Student: A glutamate sits beside a hydrophobic patch on this target, a predicted kinase from Nocardia. How does a 65-residue minibinder meet that surface?

Target: MASPALTVVTGRPGTGKTTLAHSLAREIGCPAIVHDEITQGMVLTNSPTRTAGVGEAFERPALDAFFDVIAALARAGVTLVAEAALPGKLWHPHLEALTEFAEIRILRCTAPTSIVHGRITQRIATNPHRRARSDELMEGIDPDTASEEDFDPAIDELPTLTVDTTHGYQPGLVALSRFATQPNPGDTLDA

Starting binder: PPEYVDGVRREAERLGAKDDEKGRLAIAGFVNVFVSYVARTPPDDEPYVRKVTRHFLFLIRRIAA

Predicted complex (target, then binder):
């Protein structure tokens, strides 16, 4: 039986990772598992009337569930897209453990800082329960000044492709889908 | 489609009564994720929603076990 593909969408908060993860998963025909959505689900169930700051208590339980779920799906042979805004060193041991169950590839989301800040501001304004990731999971990284490298798992053996999300996707969604599903996706960017 | 959401909610409620506090929290979280998932999927992608629903039911059952 062929190993499933696990596409990991990384990058700092506000680079459009969540939208990309869902668009890509739909293009492939597979599930998307998103850490922030699990966190919000826990908040809405357990603190529906609370506002800013309440989500911090659920970020660690949601992260634990996130990694348990992607491992369960990968072990079951399910191709999937996984997305979280995590420092690279939080990703690293989990991705290494998953290499025996899935063919892992990294999509690194990027956008200019001004675009990122605008997206975060809009997100908070439209959903007061939602906020930028707490300092607990950022391990001292300031999300306002962080570089894309802070969110890079830095596992050299894993195929990695950077995607600019400023105005749609560069490379486009078809190319990203090919990268996510092809054997040995390395440096191939054919459209 | 509301029938996928109703199905996942009903299964989560059935399983939540059997689980400990940590498992009930996780199941509840995934139900709300699934509701958001259905809301963001275009209507012409119903075969995709059906496929994803099966995976969410698998996950909820595994968490409850």
């Amino acid at each position: 039986m062929a190993s499933p593909a696990l596409t990991v969408v990384t990058g700092r908060p506000g680079t459009g990772k969540t939208t990309l993860a869902h668009s890509l998963a739909r293009e492939i025909g597979c599930p998307a598992i998103v850490h922030d959505e699990i966190t919000q689900g826990m908040v809405l169930t357990n603190s529906p009337t609370r506002t800013a700051g309440v989500g911090e208590a659920f970020e660690r339980p949601a992260l634990d569930a996130f990694f348990d779920v992607i491992a369960a799906l990968a072990r079951a042979g399910v191709t999937l897209v996984a997305e979280a805004a995590l420092p690279g060193k939080l990703w690293h041991p989990h991705l290494e453990a998953l290499t025996e169950f899935a063919e892992i590839r990294i999509l690194r989301c990027t956008a200019p800082t001004s675009i990122v800040h605008g997206r975060i501001t809009q997100r908070i304004a439209t959903n007061p329960h939602r906020r930028a990731r707490s300092d607990e999971l950022m391990e001292g990284i300031d999300p306002d000044t962080a570089s894309e490298e802070d969110f890079d798992p830095a596992i050299d053996e894993l195929p990695t492709l950077t995607v600019d999300t400023t105005h749609g996707y560069q490379p486009g969604l078809v190319a990203l889908s090919r990268f996510a599903t092809q054997p040995n996706p390395g440096d191939t960017l054919d459209a | 489609p509301p029938e996928y959401v109703d199905g996942v909610r009903r299964e989560a409620e059935r399983l939540g009564a059997k689980d400990d506090e940590k498992g009930r929290l996780a199941i509840a979280g995934f139900v709300n994720v699934f509701v958001s998932y259905v809301a963001r999927t275009p209507p012409d992608d119903e075969p995709y929603v059906r496929k994803v629903t099966r995976h969410f039911l698998f996950l909820i059952r595994r968490i409850a076990a």

Tutor: Mainly through its second and third helices. Every structure and outcome here is computed, with modelled complexes judged at their interface, and nothing is measured.

Student: Binder Phe30 rests on target Ile38, Ala65 and Val69, and binder Val33 on target Glu37 and Ile38. What do F30Y and V33N do?

Tutor: Together they are expected to enhance affinity, and this mutant becomes the working design. Tyr30 keeps the packing and hydrogen-bonds to the target's Ala65 backbone. Asn33 bonds to target Glu37 and the backbone of Ala32 and Val34. The added bonds probably help, though neither swap is isolated.

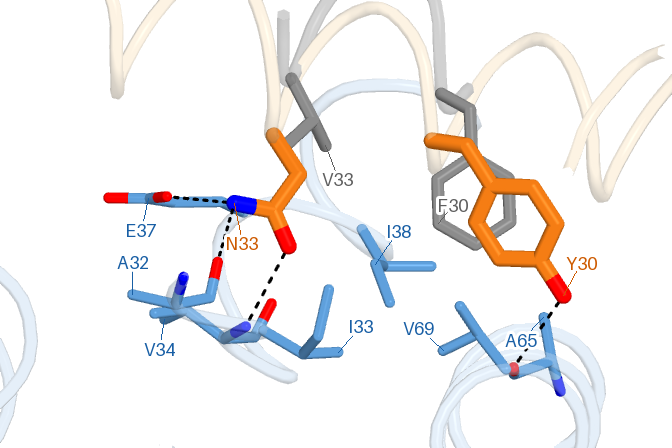
F30Y and V33N (old side chains gray, new orange), with target residues including Ala32, Val34, Glu37 and Ala65 in blue. Here and below, any dashes link polar atoms that lie close in one sampled model; a bond that most other predictions lack is treated as absent in the text.

Student: What about A28S, where the second helix meets target Thr45?

Tutor: It is predicted to be neutral, so the working design stands. Serine, similarly small, still touches Thr45, while binder Arg24 loses a hydrogen bond to target Asn46.

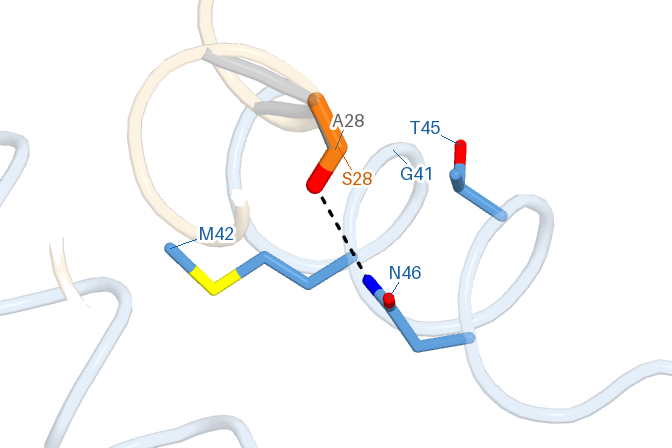
A28S near target Thr45 and Asn46.

Student: Suppose Y30F removes the hydroxyl bonded to target Ala65, while F56L replaces a third-helix ring grazing target Ile33?

Tutor: That pair is predicted to be strongly deleterious. No reliable binding arrangement emerges, so contacts cannot tell us how the blame divides.

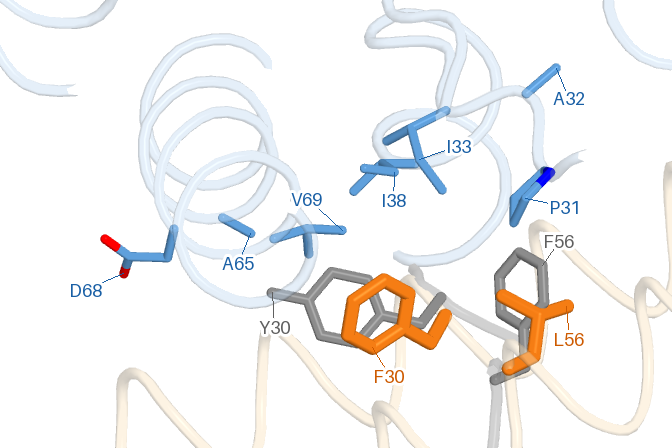
Y30F and F56L laid onto the earlier pose, near target Ile33, Ile38, Ala65 and Val69.

Student: Binder Asn32 touches target Gly41 and bonds to Glu37's backbone. Tyr48, in the binder's third helix, covers target Ala25, Arg26, Gly29 and Cys30, bonding to the backbone of Arg26 and Cys30. How do N32D and Y48F fare?

Tutor: They are expected to reduce affinity greatly. Asp32 bonds to target Gln40 instead, and Phe48 only touches target Arg26 and Gly29. Lost backbone bonds may be responsible, or a new negative charge near Glu37.

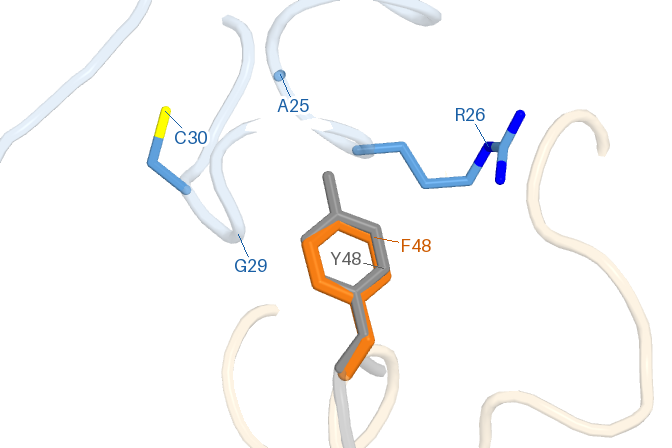
Y48F beside target Ala25, Arg26, Gly29 and Cys30.

Student: And D19V, in a binder loop with no lasting target contact?

Tutor: The swap is predicted to be beneficial and joins the working design. Valine makes no lasting contact either, so the contacts leave this gain unexplained.

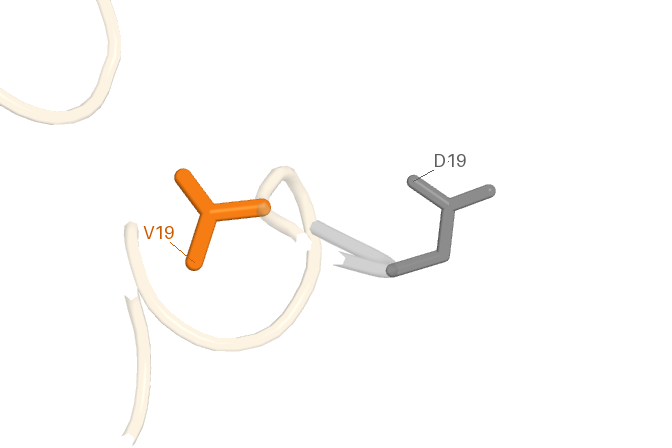
D19V, with the old binder laid onto the new pose and no target residue close enough to draw.

Student: Binder Gly29, in the second helix, brushes target Glu37, Ile38, Gly41 and Met42. What happens with G29H?

Tutor: Affinity is expected to fall sharply, and the binder has no dependable placement. Glycine lacks a side chain, so a ring here probably crowds the target helix.

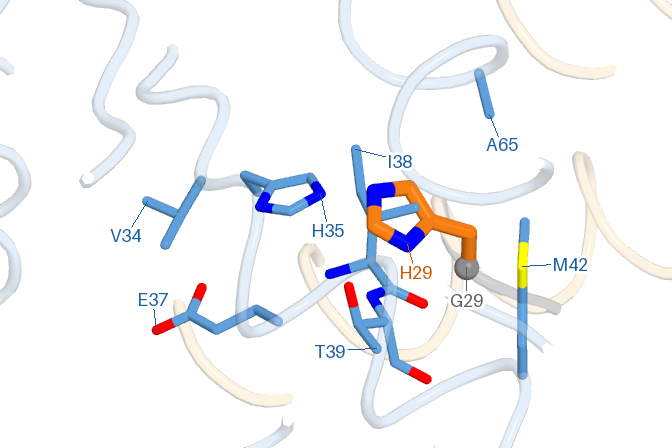
G29H laid onto the earlier pose, near target Glu37, Ile38 and Met42.

Student: How about G29V there, plus L59W at a third-helix leucine resting on target Val69 and Leu73?

Tutor: This mutant is predicted to be highly deleterious, with no convincing complex. Either larger side chain could prevent a close fit.

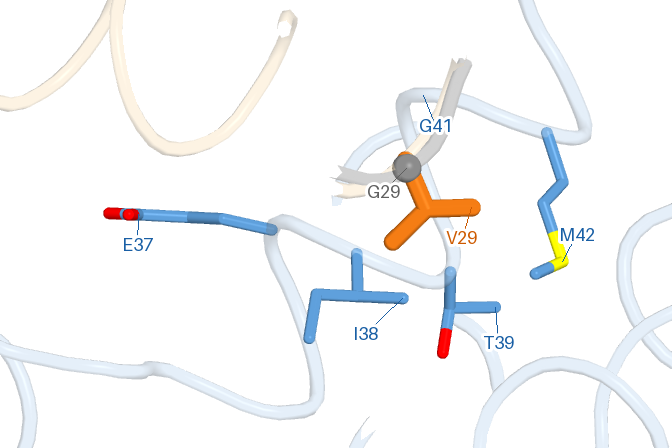
G29V laid onto the earlier pose, near target Glu37, Ile38, Gly41 and Met42.

Student: In the second helix, Ala26 skims target Met42 and Ala65, while Arg40 touches target His22 and forms a salt bridge with Glu37. What of A26D with R40H?

Tutor: A large reduction in affinity is expected, and the binding geometry becomes uncertain. Aspartate may put charge against hydrophobic surface, while the shorter, mostly neutral histidine would struggle to keep the salt bridge. Either could matter.

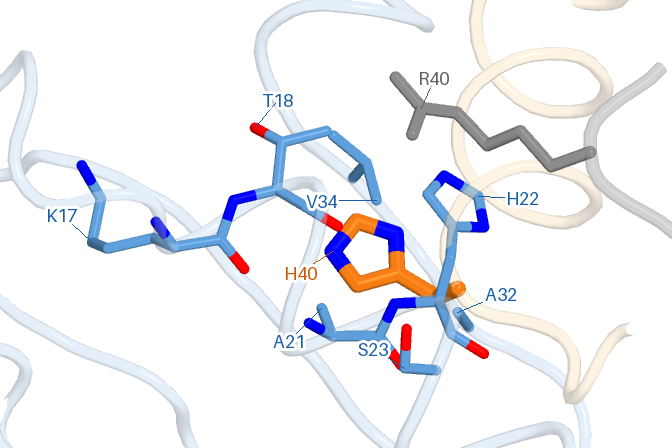
R40H laid onto the earlier pose, near target Thr18, His22 and Val34.

Student: What does G29L do alone, at the glycine facing target Ile38 and Met42?

Tutor: It is predicted to be strongly deleterious, leaving no trustworthy complex. Leucine suits those greasy neighbours chemically, so lack of room is the likelier problem.

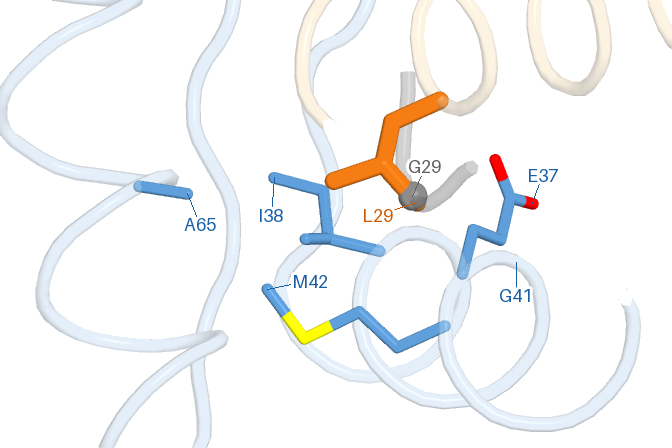
G29L near target Glu37, Ile38, Gly41 and Met42.

Student: Both binder asparagines, Asn32 and Asn33, bond to target Glu37. What follows from N32E and N33W?

Tutor: They are expected to reduce affinity substantially, and the binder cannot be placed reliably. The new glutamate may repel Glu37, and tryptophan is probably too bulky to replace a small amide.

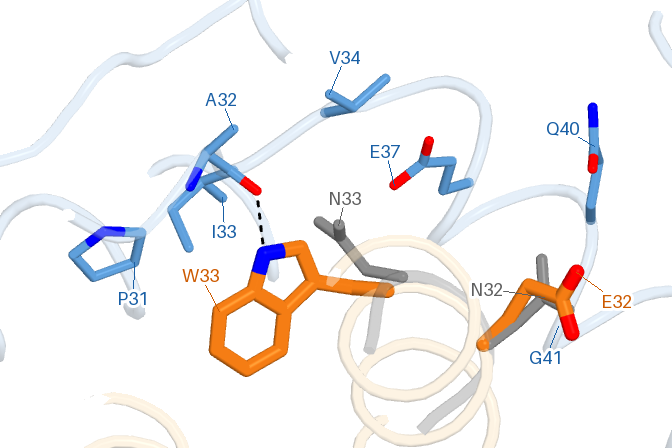
N32E and N33W near target Ala32, Val34, Glu37 and Gly41.

Student: Binder Thr41, in a loop, grazes target Arg26, and binder Phe58, in the third helix, lies against target Leu73 and Ala76. What about T41I with F58L?

Tutor: Affinity is predicted to stay about level, and neither swap is kept. Ile41 still grazes Arg26, Leu58 makes no stable contact, and binder Leu59 loses Leu73. This edge may be forgiving, unless the swaps offset each other.

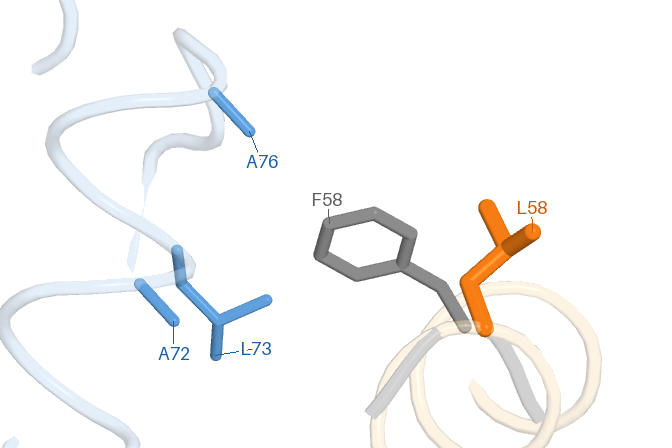
F58L near target Ala72, Leu73 and Ala76.

Student: And N33F alone, replacing the amide bonded to target Ala32, Val34 and Glu37?

Tutor: It is predicted to be severely deleterious, with no credible docked arrangement. A phenyl ring cannot make those hydrogen bonds and may not fit.

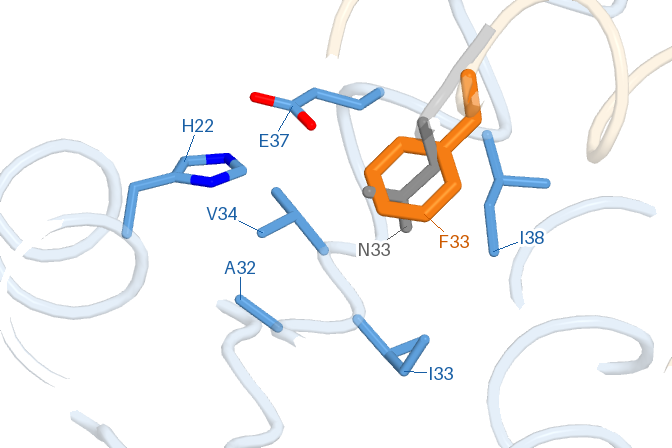
N33F near target Ala32, Val34 and Glu37.

Student: How does N33I fare against those same partners?

Tutor: It is expected to reduce affinity, though less drastically. The isoleucine nestles against target Ile33, Glu37 and Ile38 without the amide's bonds. Binder Tyr37 gains a bond to target Ala32's backbone, but binder Ser36 loses contact with Glu37, and Tyr48 loses backbone bonds to target Ala25 and Arg26. Hydrophobic packing apparently cannot replace the polar network.

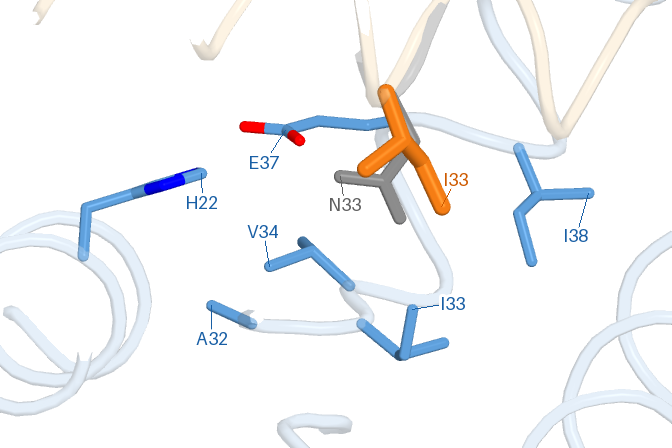
N33I near target Ile33, Glu37 and Ile38.

Student: What about a polar swap, G29Q, at the glycine beside target Glu37 and Gly41?

Tutor: A steep loss of affinity is predicted, without a well-defined complex. Even a flexible, polar side chain seems too large.

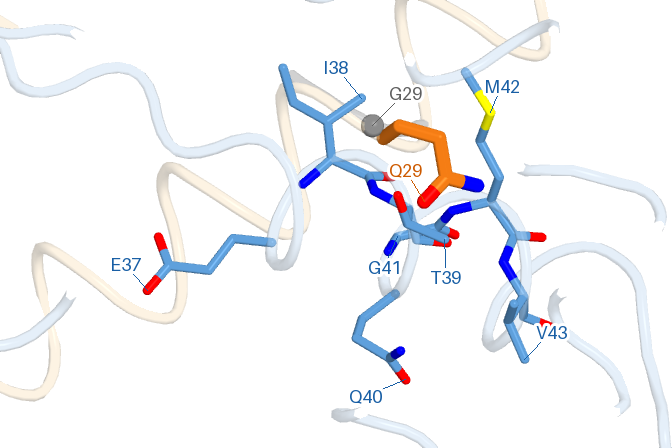
G29Q laid onto the earlier pose, near target Glu37, Ile38, Gly41 and Met42.

Student: In the working design, second-helix Tyr37 only brushes target His22. What does Y37T do?

Tutor: It is expected to enhance affinity greatly and is carried forward. Thr37 lightly touches target His22 and Ala32. Binder Asp45 gains packing against target Arg26, while Tyr48 loses its backbone bonds to Ala25 and Arg26. Removing an underused ring may let the binder settle, but the contacts do not clearly explain so large a gain.

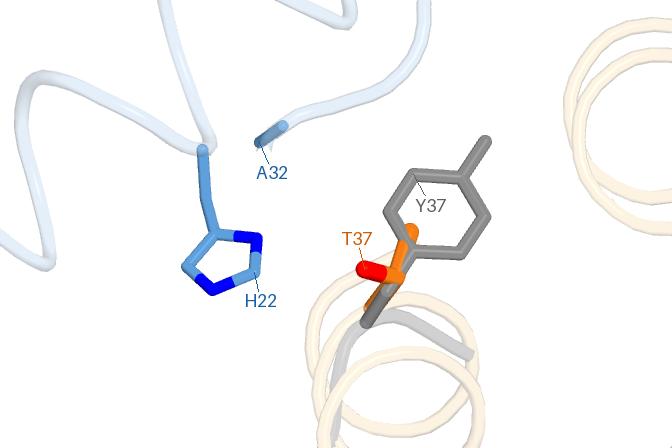
Y37T near target His22 and Ala32.

Student: Which design comes out best overall?

Tutor: The one carrying D19V, F30Y, V33N and Y37T. Its interface is confidently modelled, and its predicted affinity is far better than the starting binder's.

Final binder: PPEYVDGVRREAERLGAKVDEKGRLAIAGYVNNFVSTVARTPPDDEPYVRKVTRHFLFLIRRIAA

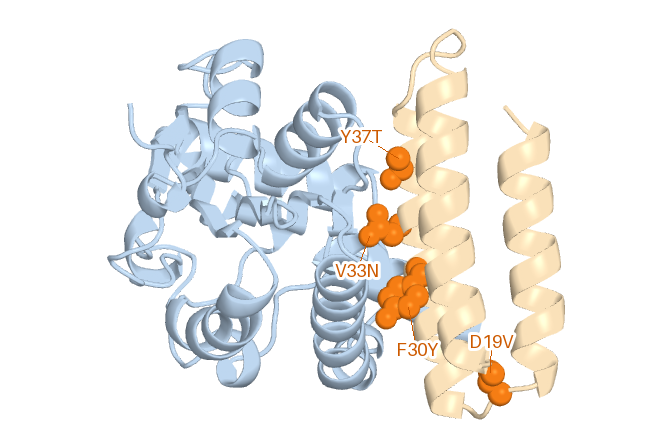
The final complex, with the target pale blue, the binder pale orange and side chains differing from the start as orange spheres.

Student: So what does this target want from a binder?

Tutor: The predictions favor polar partners around target Glu37: a small amide at binder position 33, with Asn32 and the positive Arg40 alongside. They favor tyrosines at binder positions 30 and 48, which both pack and bond to target backbone. Binder Leu25 covers target Met42, Phe58 and Pro61, Leu59 covers target Val69 and Leu73, and Asp45 pairs with target Arg26. Of these binder positions, only 33 is varied alone, so the other preferences are less certain.

They also favor threonine over tyrosine at binder position 37, valine over aspartate at 19, and glycine at 29. They argue against bulk at 29, hydrophobic replacements for Asn33 and, more tentatively, acidic side chains at 26 or 32.